# Fitting a minibinder to a Sulfobacillus NUDIX protein

The starting design is a 63-residue minibinder with three helices, modelled against a NUDIX domain-containing protein from Sulfobacillus. Nothing here has been made or tested in a lab: structures and binding effects alike are predictions.

Target sequence: MKPPVAKGTIQCPDLSGRLGTYDAKEVRFRPAAYGLLVRNGQLLMARSRFTGLWDFPGGGVEPFELLPEGMAREFQEETGLNVAVGSLLHVADGFIAMFGHPFHSLRFYYRCQLTDTSSDQLVHDPGEVTELRWWPLDEAPVYAMHSSDRDALNHLQATLS

Starting binder: MQTLEEAIEQLFELMDEQSYYLSDKIQQEIVDKVEYLKKYASEEEAYREVRDLIDEMYIVAKI

Co-folded model of the target and the binder:
């Protein structure tokens, strides 16, 4: 059996969606984990300062963290809420160029539940998030979400029906 | 109102927080770009470019 042939180049969109060509050997994995928290039929979402789109609290997972650990840490940093991580709902990936270099984004979506009733006040980081809002599930802002986030929402809704 | 120096400090703090994902090469290229901007660009252009890098750093932290 022959060893796989190394890929020489890869096309990645940058943040504006413009495709560029990059050395495949320079691709670095970027894992991130997000939490879908439902409370009283409502889903907590965060509006990105940079895209204006609604996403789920969470973010990059450090190399020394397990996925649930990073998800809970980022969730708390973005919302002030402590959550217990539940089932994995969806995994998506894609290539994106940032700082002129290619990344392989890996996005893990977990269902989660609130663990600390004494900390139900939302506190967001204004550098990343302009608004935190509880959305009724049937009114989630699907036209203002990335497709991978919509897919995760669809999986969540399938588990609740 | 943020100054150029304050923006540069913010950028480097964010870069340090993301150092596990940004190779030494990427980090050095960002440093070199900032030094170029300080030396050759107008203050307004340098500020705009540094703010764009800060925005990219926040996006990296999220994805």
């Amino acid at each position: 059996m022959k060893p796989p042939v190394a890929k020489g180049t890869i096309q990645c969109p940058d943040l504006s969606g413009r495709l560029g060509t990059y050395d495949a050997k320079e691709v670095r994995f970027r894992p991130a984990a997000y939490g879908l928290l439902v409370r009283n039929g409502q889903l907590l979402m965060a509006r990105s300062r940079f895209t204006g789109l609604w996403d789920f609290p969470g973010g990059g997972v450090e190399p020394f963290e397990l996925l649930p650990e990073g998800m809970a840490r980022e969730f708390q940093e973005e919302t002030g809420l402590n959550v217990a991580v539940g089932s994995l709902l969806h995994v998506a990936d894609g290539f994106i160029a940032m700082f002129g270099h290619p990344f392989h984004s890996l996005r893990f979506y977990y269902r989660c539940q609130l663990t600390d009733t004494s900390s139900d006040q939302l506190v967001h980081d204004p550098g990343e998030v302009t608004e935190l809002r509880w959305w009724p599930l049937d009114e989630a802002p699907v036209y203002a979400m990335h497709s991978s986030d919509r897919d995760a929402l669809n999986h969540l809704q399938a588990t609740l029906s | 109102m943020q100054t150029l120096e304050e923006a540069i400090e913010q950028l480097f703090e964010l870069m340090d927080e993301q150092s596990y994902y940004l190779s030494d090469k990427i980090q050095q290229e960002i440093v070199d770009k900032v030094e170029y901007l300080k030396k050759y660009a107008s203050e307004e252009e340098a500020y705009r470019e540094v703010r764009d890098l800060i925005d990219e750093m926040y996006i990296v932290a999220k994805i």

The binder's first helix ends beside the target's Arg30 and Pro63, and its second lies against the target's Phe99 and His101. The third runs along the target's Leu15, Phe50, Met98 and Phe99, with its tip near the target's Tyr34, Asp55 and Glu78. Each mutant is built on, and compared with, the best design so far, called the baseline.

## The tail and the helix faces

The first mutant has tryptophan in place of Ile63, the binder's terminal residue, which rests on the target's Ile96 and Met98 and hydrogen-bonds through its backbone to the target's Arg30. The mutation appears detrimental to predicted binding. Tryptophan trades those partners for the target's Ser105 and Arg107, and neighbouring binder residues lose contacts too. The ring is probably too bulky for the original spot.

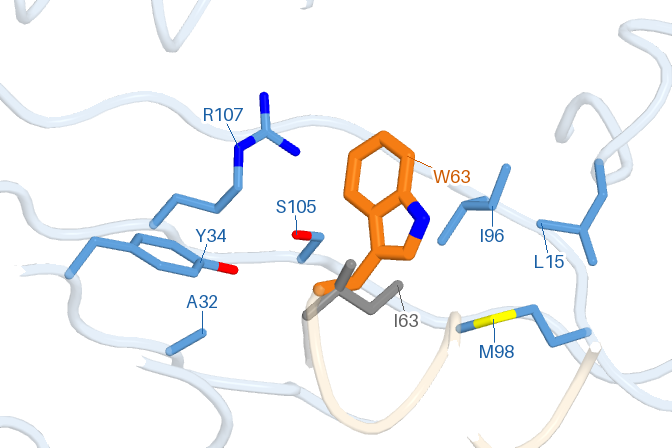
Tryptophan in place of binder Ile63 near target Ile96, Met98 and Arg107, with the old side chain gray, the new one orange and target residues blue. Each close-up shows one of several predicted models, with close polar atoms joined by dashes; the description keeps to bonds found in a majority of the models.

Next come leucine in place of Lys25 and alanine in place of Glu56. The binder's lysine pairs with the target's Glu26 and touches its His101; the glutamate lies on the target's Leu15 and Phe99, hydrogen-bonding to the latter's backbone. The predicted interface is far worse than the baseline's, and the binder cannot be placed reliably. Losing either polar link might be responsible.

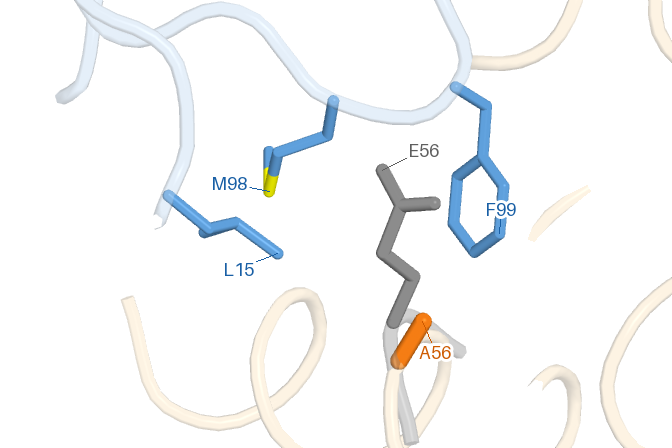
Alanine in place of binder Glu56, with target Leu15, Met98 and Phe99.

Another pair puts glycine in place of Gln18 and leucine in place of Ala61. Both original residues hydrogen-bond to the target's Arg30, the alanine through its backbone, which also bonds to the target's Gly60. Computed binding shifts sharply for the worse, with no dependable pose. Glycine may loosen the helix, or leucine may crowd a close backbone approach.

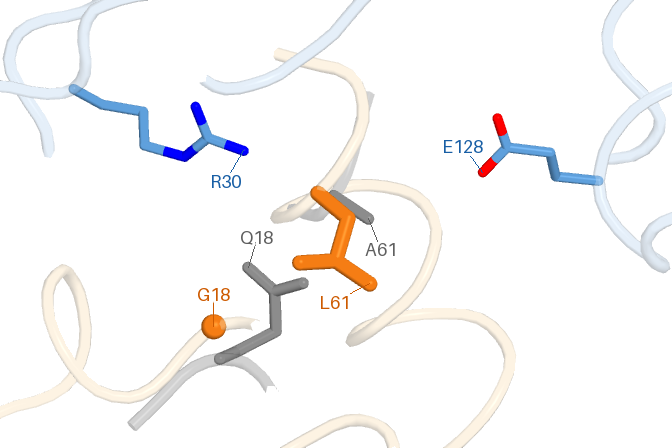
Glycine in place of binder Gln18 and leucine in place of Ala61, with target Arg30 and Glu128.

## Around the target's Arg30

With glutamate in place of Gln18, the binder's hydrogen-bond partner for the target's Arg30 gains a negative charge. Predicted binding stays about the same. A salt bridge forms, but its benefit may be offset by the cost of pulling charges away from water.

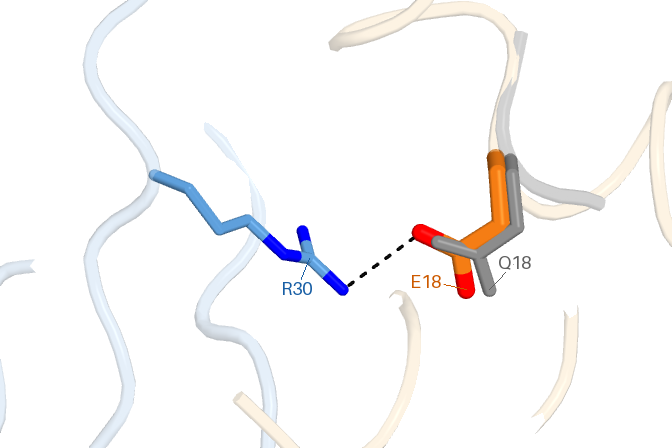
Glutamate in place of binder Gln18, with target Arg30.

Asparagine in place of Gln18 shortens that same partner, while tyrosine in place of Glu56 puts a ring at the binder's contact with target Leu15 and Phe99. The combination appears strongly detrimental in the prediction. No trustworthy pose emerges, and the two effects cannot be separated.

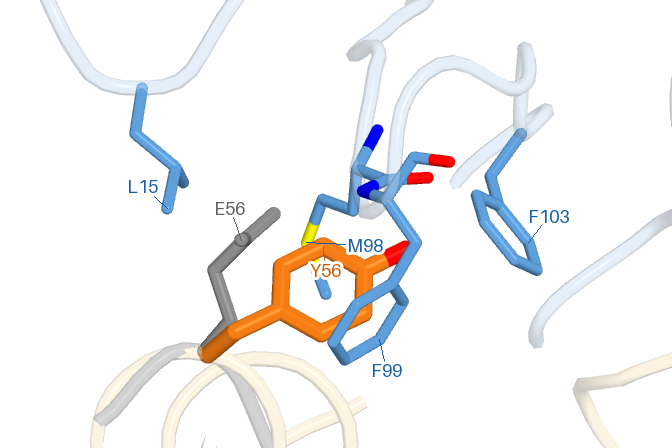
Tyrosine in place of binder Glu56, overlaid on the earlier design's pose, with target Leu15, Met98, Phe99 and Phe103.

Arginine in place of Tyr21 changes a binder residue that touches the target's Arg28, Arg30, Pro31 and Val61 through Pro63. The modelled interface is worse than the baseline's. Arginine gains a salt bridge to the target's Glu62 but sits close to its Arg30, which loses hydrogen bonds to the binder's Gln18 and Ala61. Repulsion between the positive charges is a likely cause.

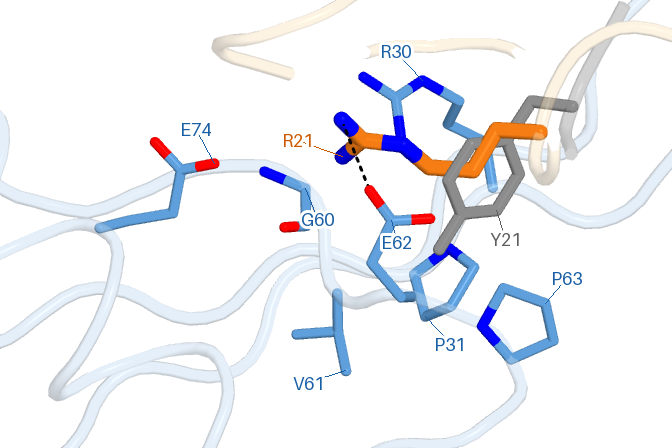
Arginine in place of binder Tyr21, with target Arg30, Pro31, Gly60 and Glu62.

## The third helix and its surroundings

The binder's Lys62 forms salt bridges with the target's Asp55 and Glu78, and hydrogen bonds with the backbone of its Phe56 and Gly58. Arginine in place of Lys62 shifts predicted binding unfavorably and leaves the pose uncertain. The charge is the same, so the broader tip presumably fits this site poorly.

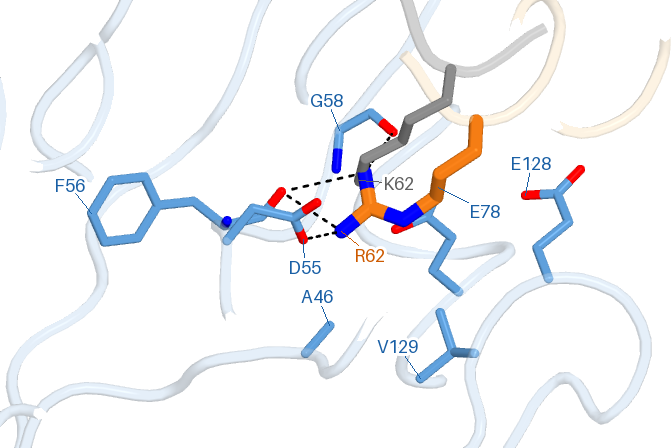
Arginine in place of binder Lys62, with target Asp55, Phe56, Gly58 and Glu78.

Tyrosine in place of Glu56 returns, now with phenylalanine in place of Val60. The binder's glutamate meets target Leu15 and Phe99, and its valine meets target Met98 and Phe99 and, through the backbone, Arg30. Binding is expected to strengthen, and this mutant becomes the baseline. The phenylalanine adds packing against the target's Arg30 and Phe103, while the tyrosine adds Met98 but drops the hydrogen bond to Phe99. Fuller coverage of this greasy patch plausibly helps, though neither mutation can claim the gain alone.

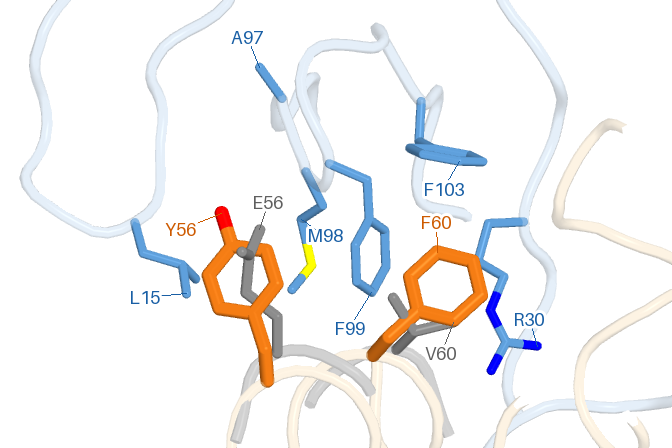
Phenylalanine in place of binder Val60 and tyrosine in place of Glu56, with target Leu15, Arg30, Met98, Phe99 and Phe103.

The next mutant has histidine in place of Glu17, which only grazes the target's Glu62, and methionine in place of Phe60, the ring on that patch. The pair appears highly detrimental to computed binding, and no convincing placement is found. Losing the ring is the more obvious suspect, but histidine cannot be ruled out.

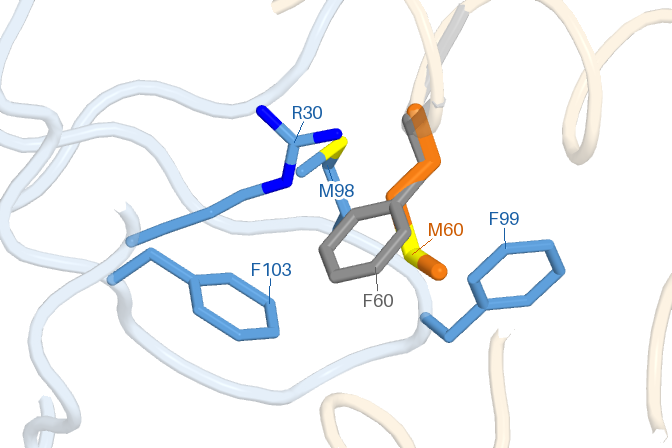
Methionine in place of binder Phe60, with target Arg30, Met98, Phe99 and Phe103.

## The end of the first helix

In this baseline, the binder's Tyr21 lies against the target's Arg30, Pro31 and Pro63 and hydrogen-bonds to the backbone of its Val61. With valine in place of Tyr21, the predicted interface is about equal to the baseline's, so tyrosine stays. Valine keeps only the Arg30 contact, suggesting that the ring's other contacts contribute little here.

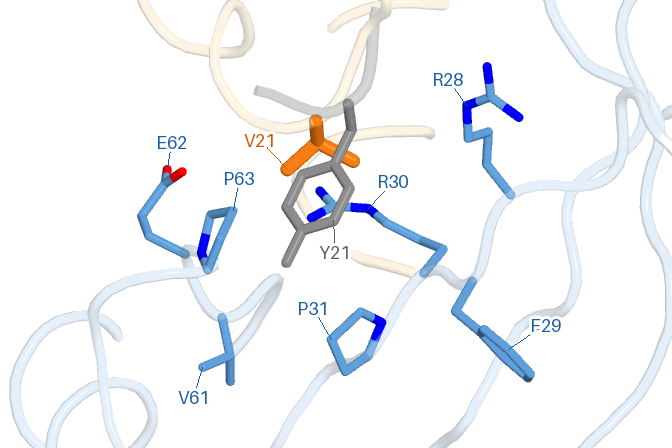
Valine in place of binder Tyr21, with target Arg30, Pro31, Val61 and Pro63.

Methionine in place of Tyr21 is then combined with valine in place of Ala61, whose backbone bonds to the target's Arg30 and Gly60. Modelled binding shifts unfavorably. Methionine touches only Arg30, and both backbone bonds survive. Since a similar loss of contacts at binder position 21 was tolerated, suspicion falls on the branched residue at 61, though the contacts do not settle it.

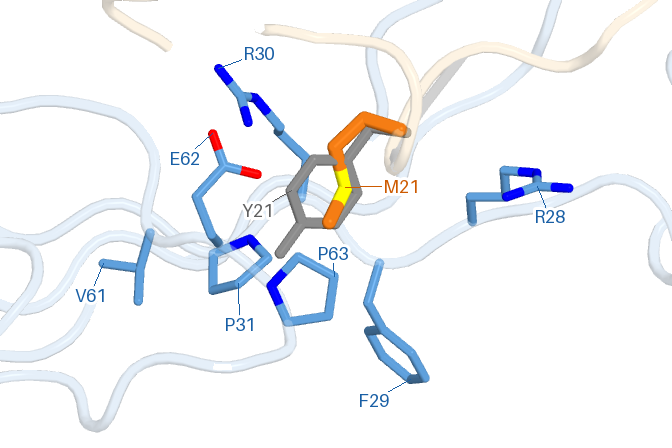
Methionine in place of binder Tyr21, with target Arg30, Pro31, Val61 and Pro63.

## The tip of the binder

Methionine in place of Ile63 alters a binder residue that now rests only on the target's Met98. Binding is predicted to strengthen, and the mutation joins the baseline. Methionine reaches both Ile96 and Met98 on the target, probably because its flexible chain can follow the surface. Elsewhere, the binder's Asp55 gains a salt bridge to the target's Arg49, although the binder's Arg51 also approaches that positive charge.

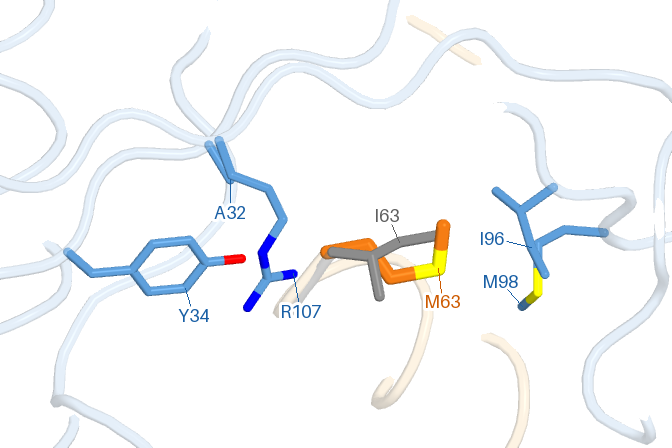
Methionine in place of binder Ile63, with target Tyr34, Ile96 and Met98.

Tyrosine in place of Met63 offers a ring to the same target residues, Ile96 and Met98. It appears detrimental to modelled binding. Tyrosine keeps both partners and adds the target's Leu15, so the contacts alone do not explain the decline. As with tryptophan, a rigid ring may be an awkward fit.

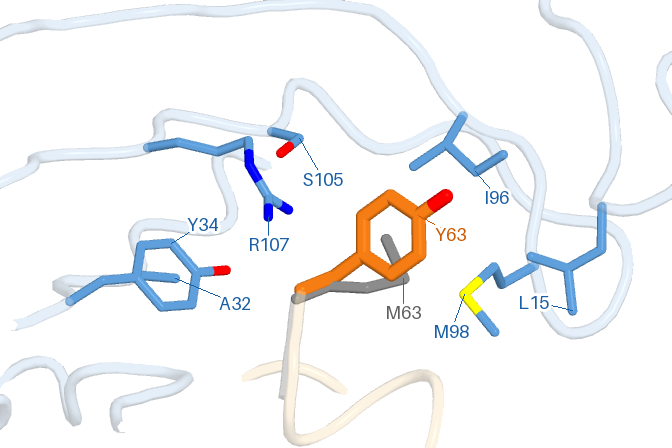
Tyrosine in place of binder Met63, with target Leu15, Ile96 and Met98.

Alanine in place of Lys62 removes the binder side chain that reaches the target's Asp55 and Glu78. The computed interface is far worse than the baseline's. Only a backbone hydrogen bond to the target's Tyr34 remains at this position. Together with the arginine result, this suggests that both lysine's charge and its shape matter.

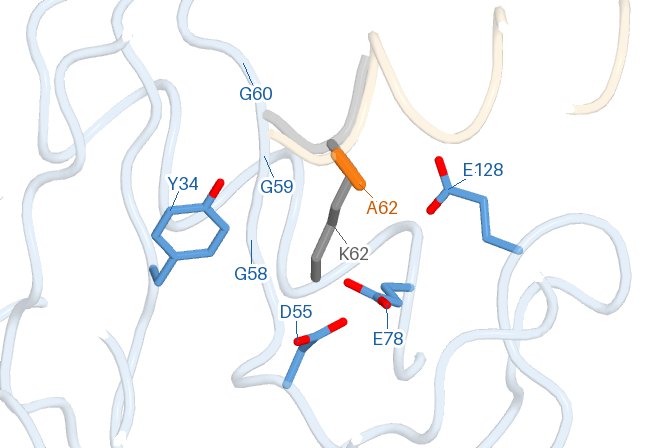
Alanine in place of binder Lys62, with target Tyr34, Asp55, Gly58 and Glu78.

## Along the target's Phe99

Glutamate in place of Tyr56 restores the binder's original residue where the ring now touches only the target's Phe99. Predicted binding shifts favorably, making this the baseline. Glutamate lies along the target's Leu15, Met98 and Phe99 and recovers the hydrogen bond to Phe99's backbone. The earlier paired gain therefore probably owed more to the binder's Phe60 than to tyrosine.

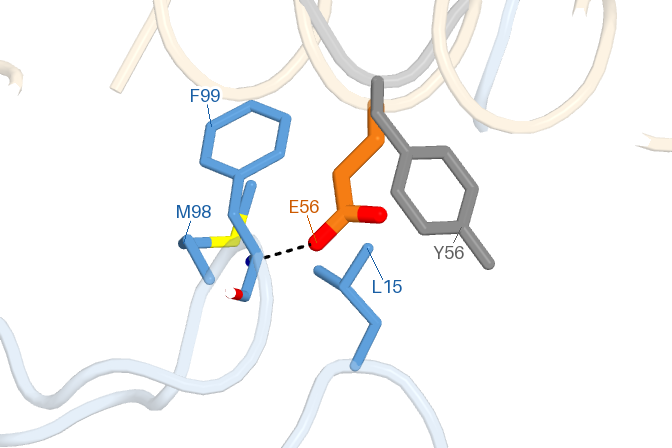
Glutamate in place of binder Tyr56, with target Leu15, Met98 and Phe99.

Lysine in place of Glu56 reverses that residue's charge, alongside lysine in place of Tyr58, which sits against the target's Phe50 and Glu128. Binding is expected to weaken. The binder's Lys58 keeps both neighbours, whereas Lys56 retains only packing on the target's Phe99. The lost hydrogen bond and packing may explain this, though losing the ring at 58 could contribute.

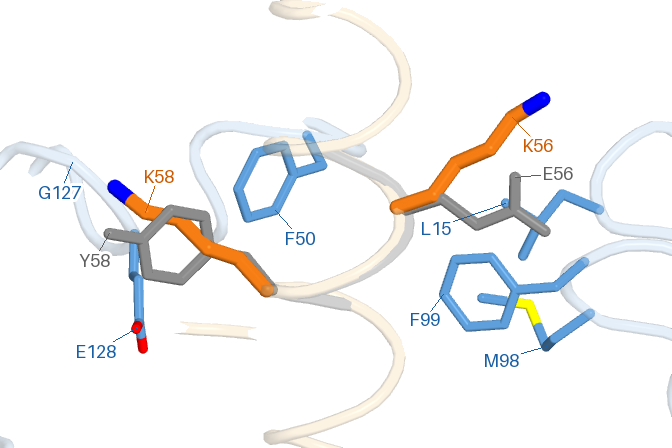
Lysines in place of binder Glu56 and Tyr58, with target Leu15, Phe50, Phe99 and Glu128.

Leucine in place of Phe60 comes with leucine in place of Met63. Between them, the old binder residues cover the target's Arg30, Ile96, Met98, Phe99 and Phe103. The pair appears strongly detrimental to predicted binding. Both leucines keep those partners, so a poorer fit is only a guess. The binder's Lys25 and Ile26 do lose their links to target Glu26 and Phe103, respectively.

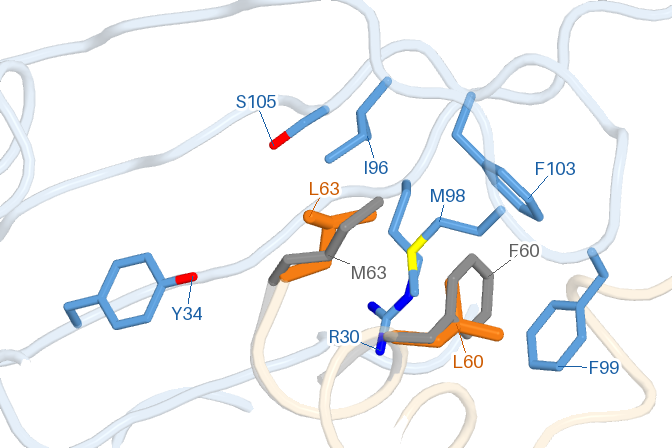
Leucines in place of binder Phe60 and Met63, with target Arg30, Ile96, Met98, Phe99 and Phe103.

Tyrosine in place of Ile26 enlarges a binder residue nestled against the target's Phe99, His101 and Phe103. The modelled interface is far worse than the baseline's. Tyrosine holds only Phe99, and the first helix's contacts rearrange, with the binder's Gln18 losing the target's Arg30. The ring likely pushes the binder out of position.

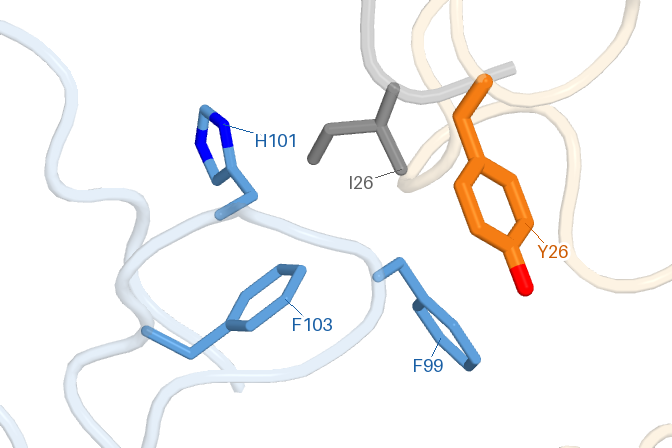
Tyrosine in place of binder Ile26, with target Phe99, His101 and Phe103.

## What the target wants

The best design differs from the start by phenylalanine in place of Val60 and methionine in place of Ile63. It is predicted to bind far better, with a confidently modelled interface.

Final binder: MQTLEEAIEQLFELMDEQSYYLSDKIQQEIVDKVEYLKKYASEEEAYREVRDLIDEMYIFAKM

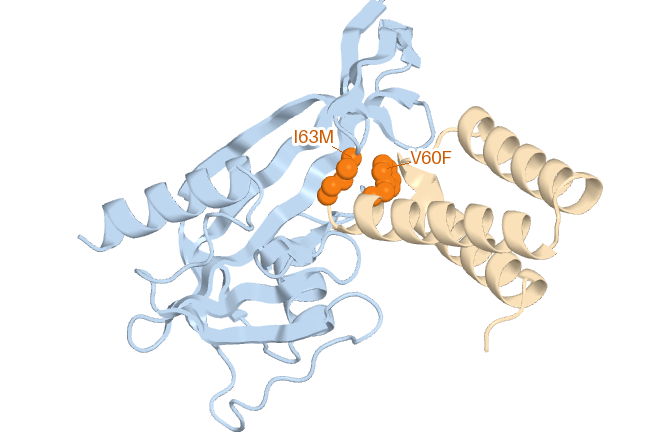
The whole final complex, with the target pale blue, the binder pale orange and side chains that differ from the start as orange spheres.

The predictions favor lysine at binder position 62, reaching the target's Asp55 and Glu78. Around the target's Met98 and Phe99, they favor a binder with phenylalanine at 60, flexible methionine at 63, compact isoleucine at 26 and a hydrogen-bonding glutamate at 56. Alanine at binder position 61 looks safest, although its replacements were only tried in pairs.

Near the target's Arg30 there is more freedom: glutamine or glutamate serves at binder position 18, and tyrosine or valine at 21. The predictions argue against arginine at binder position 21, against swapping out Lys62 even for another positive residue, and against large rings at 26 or 63.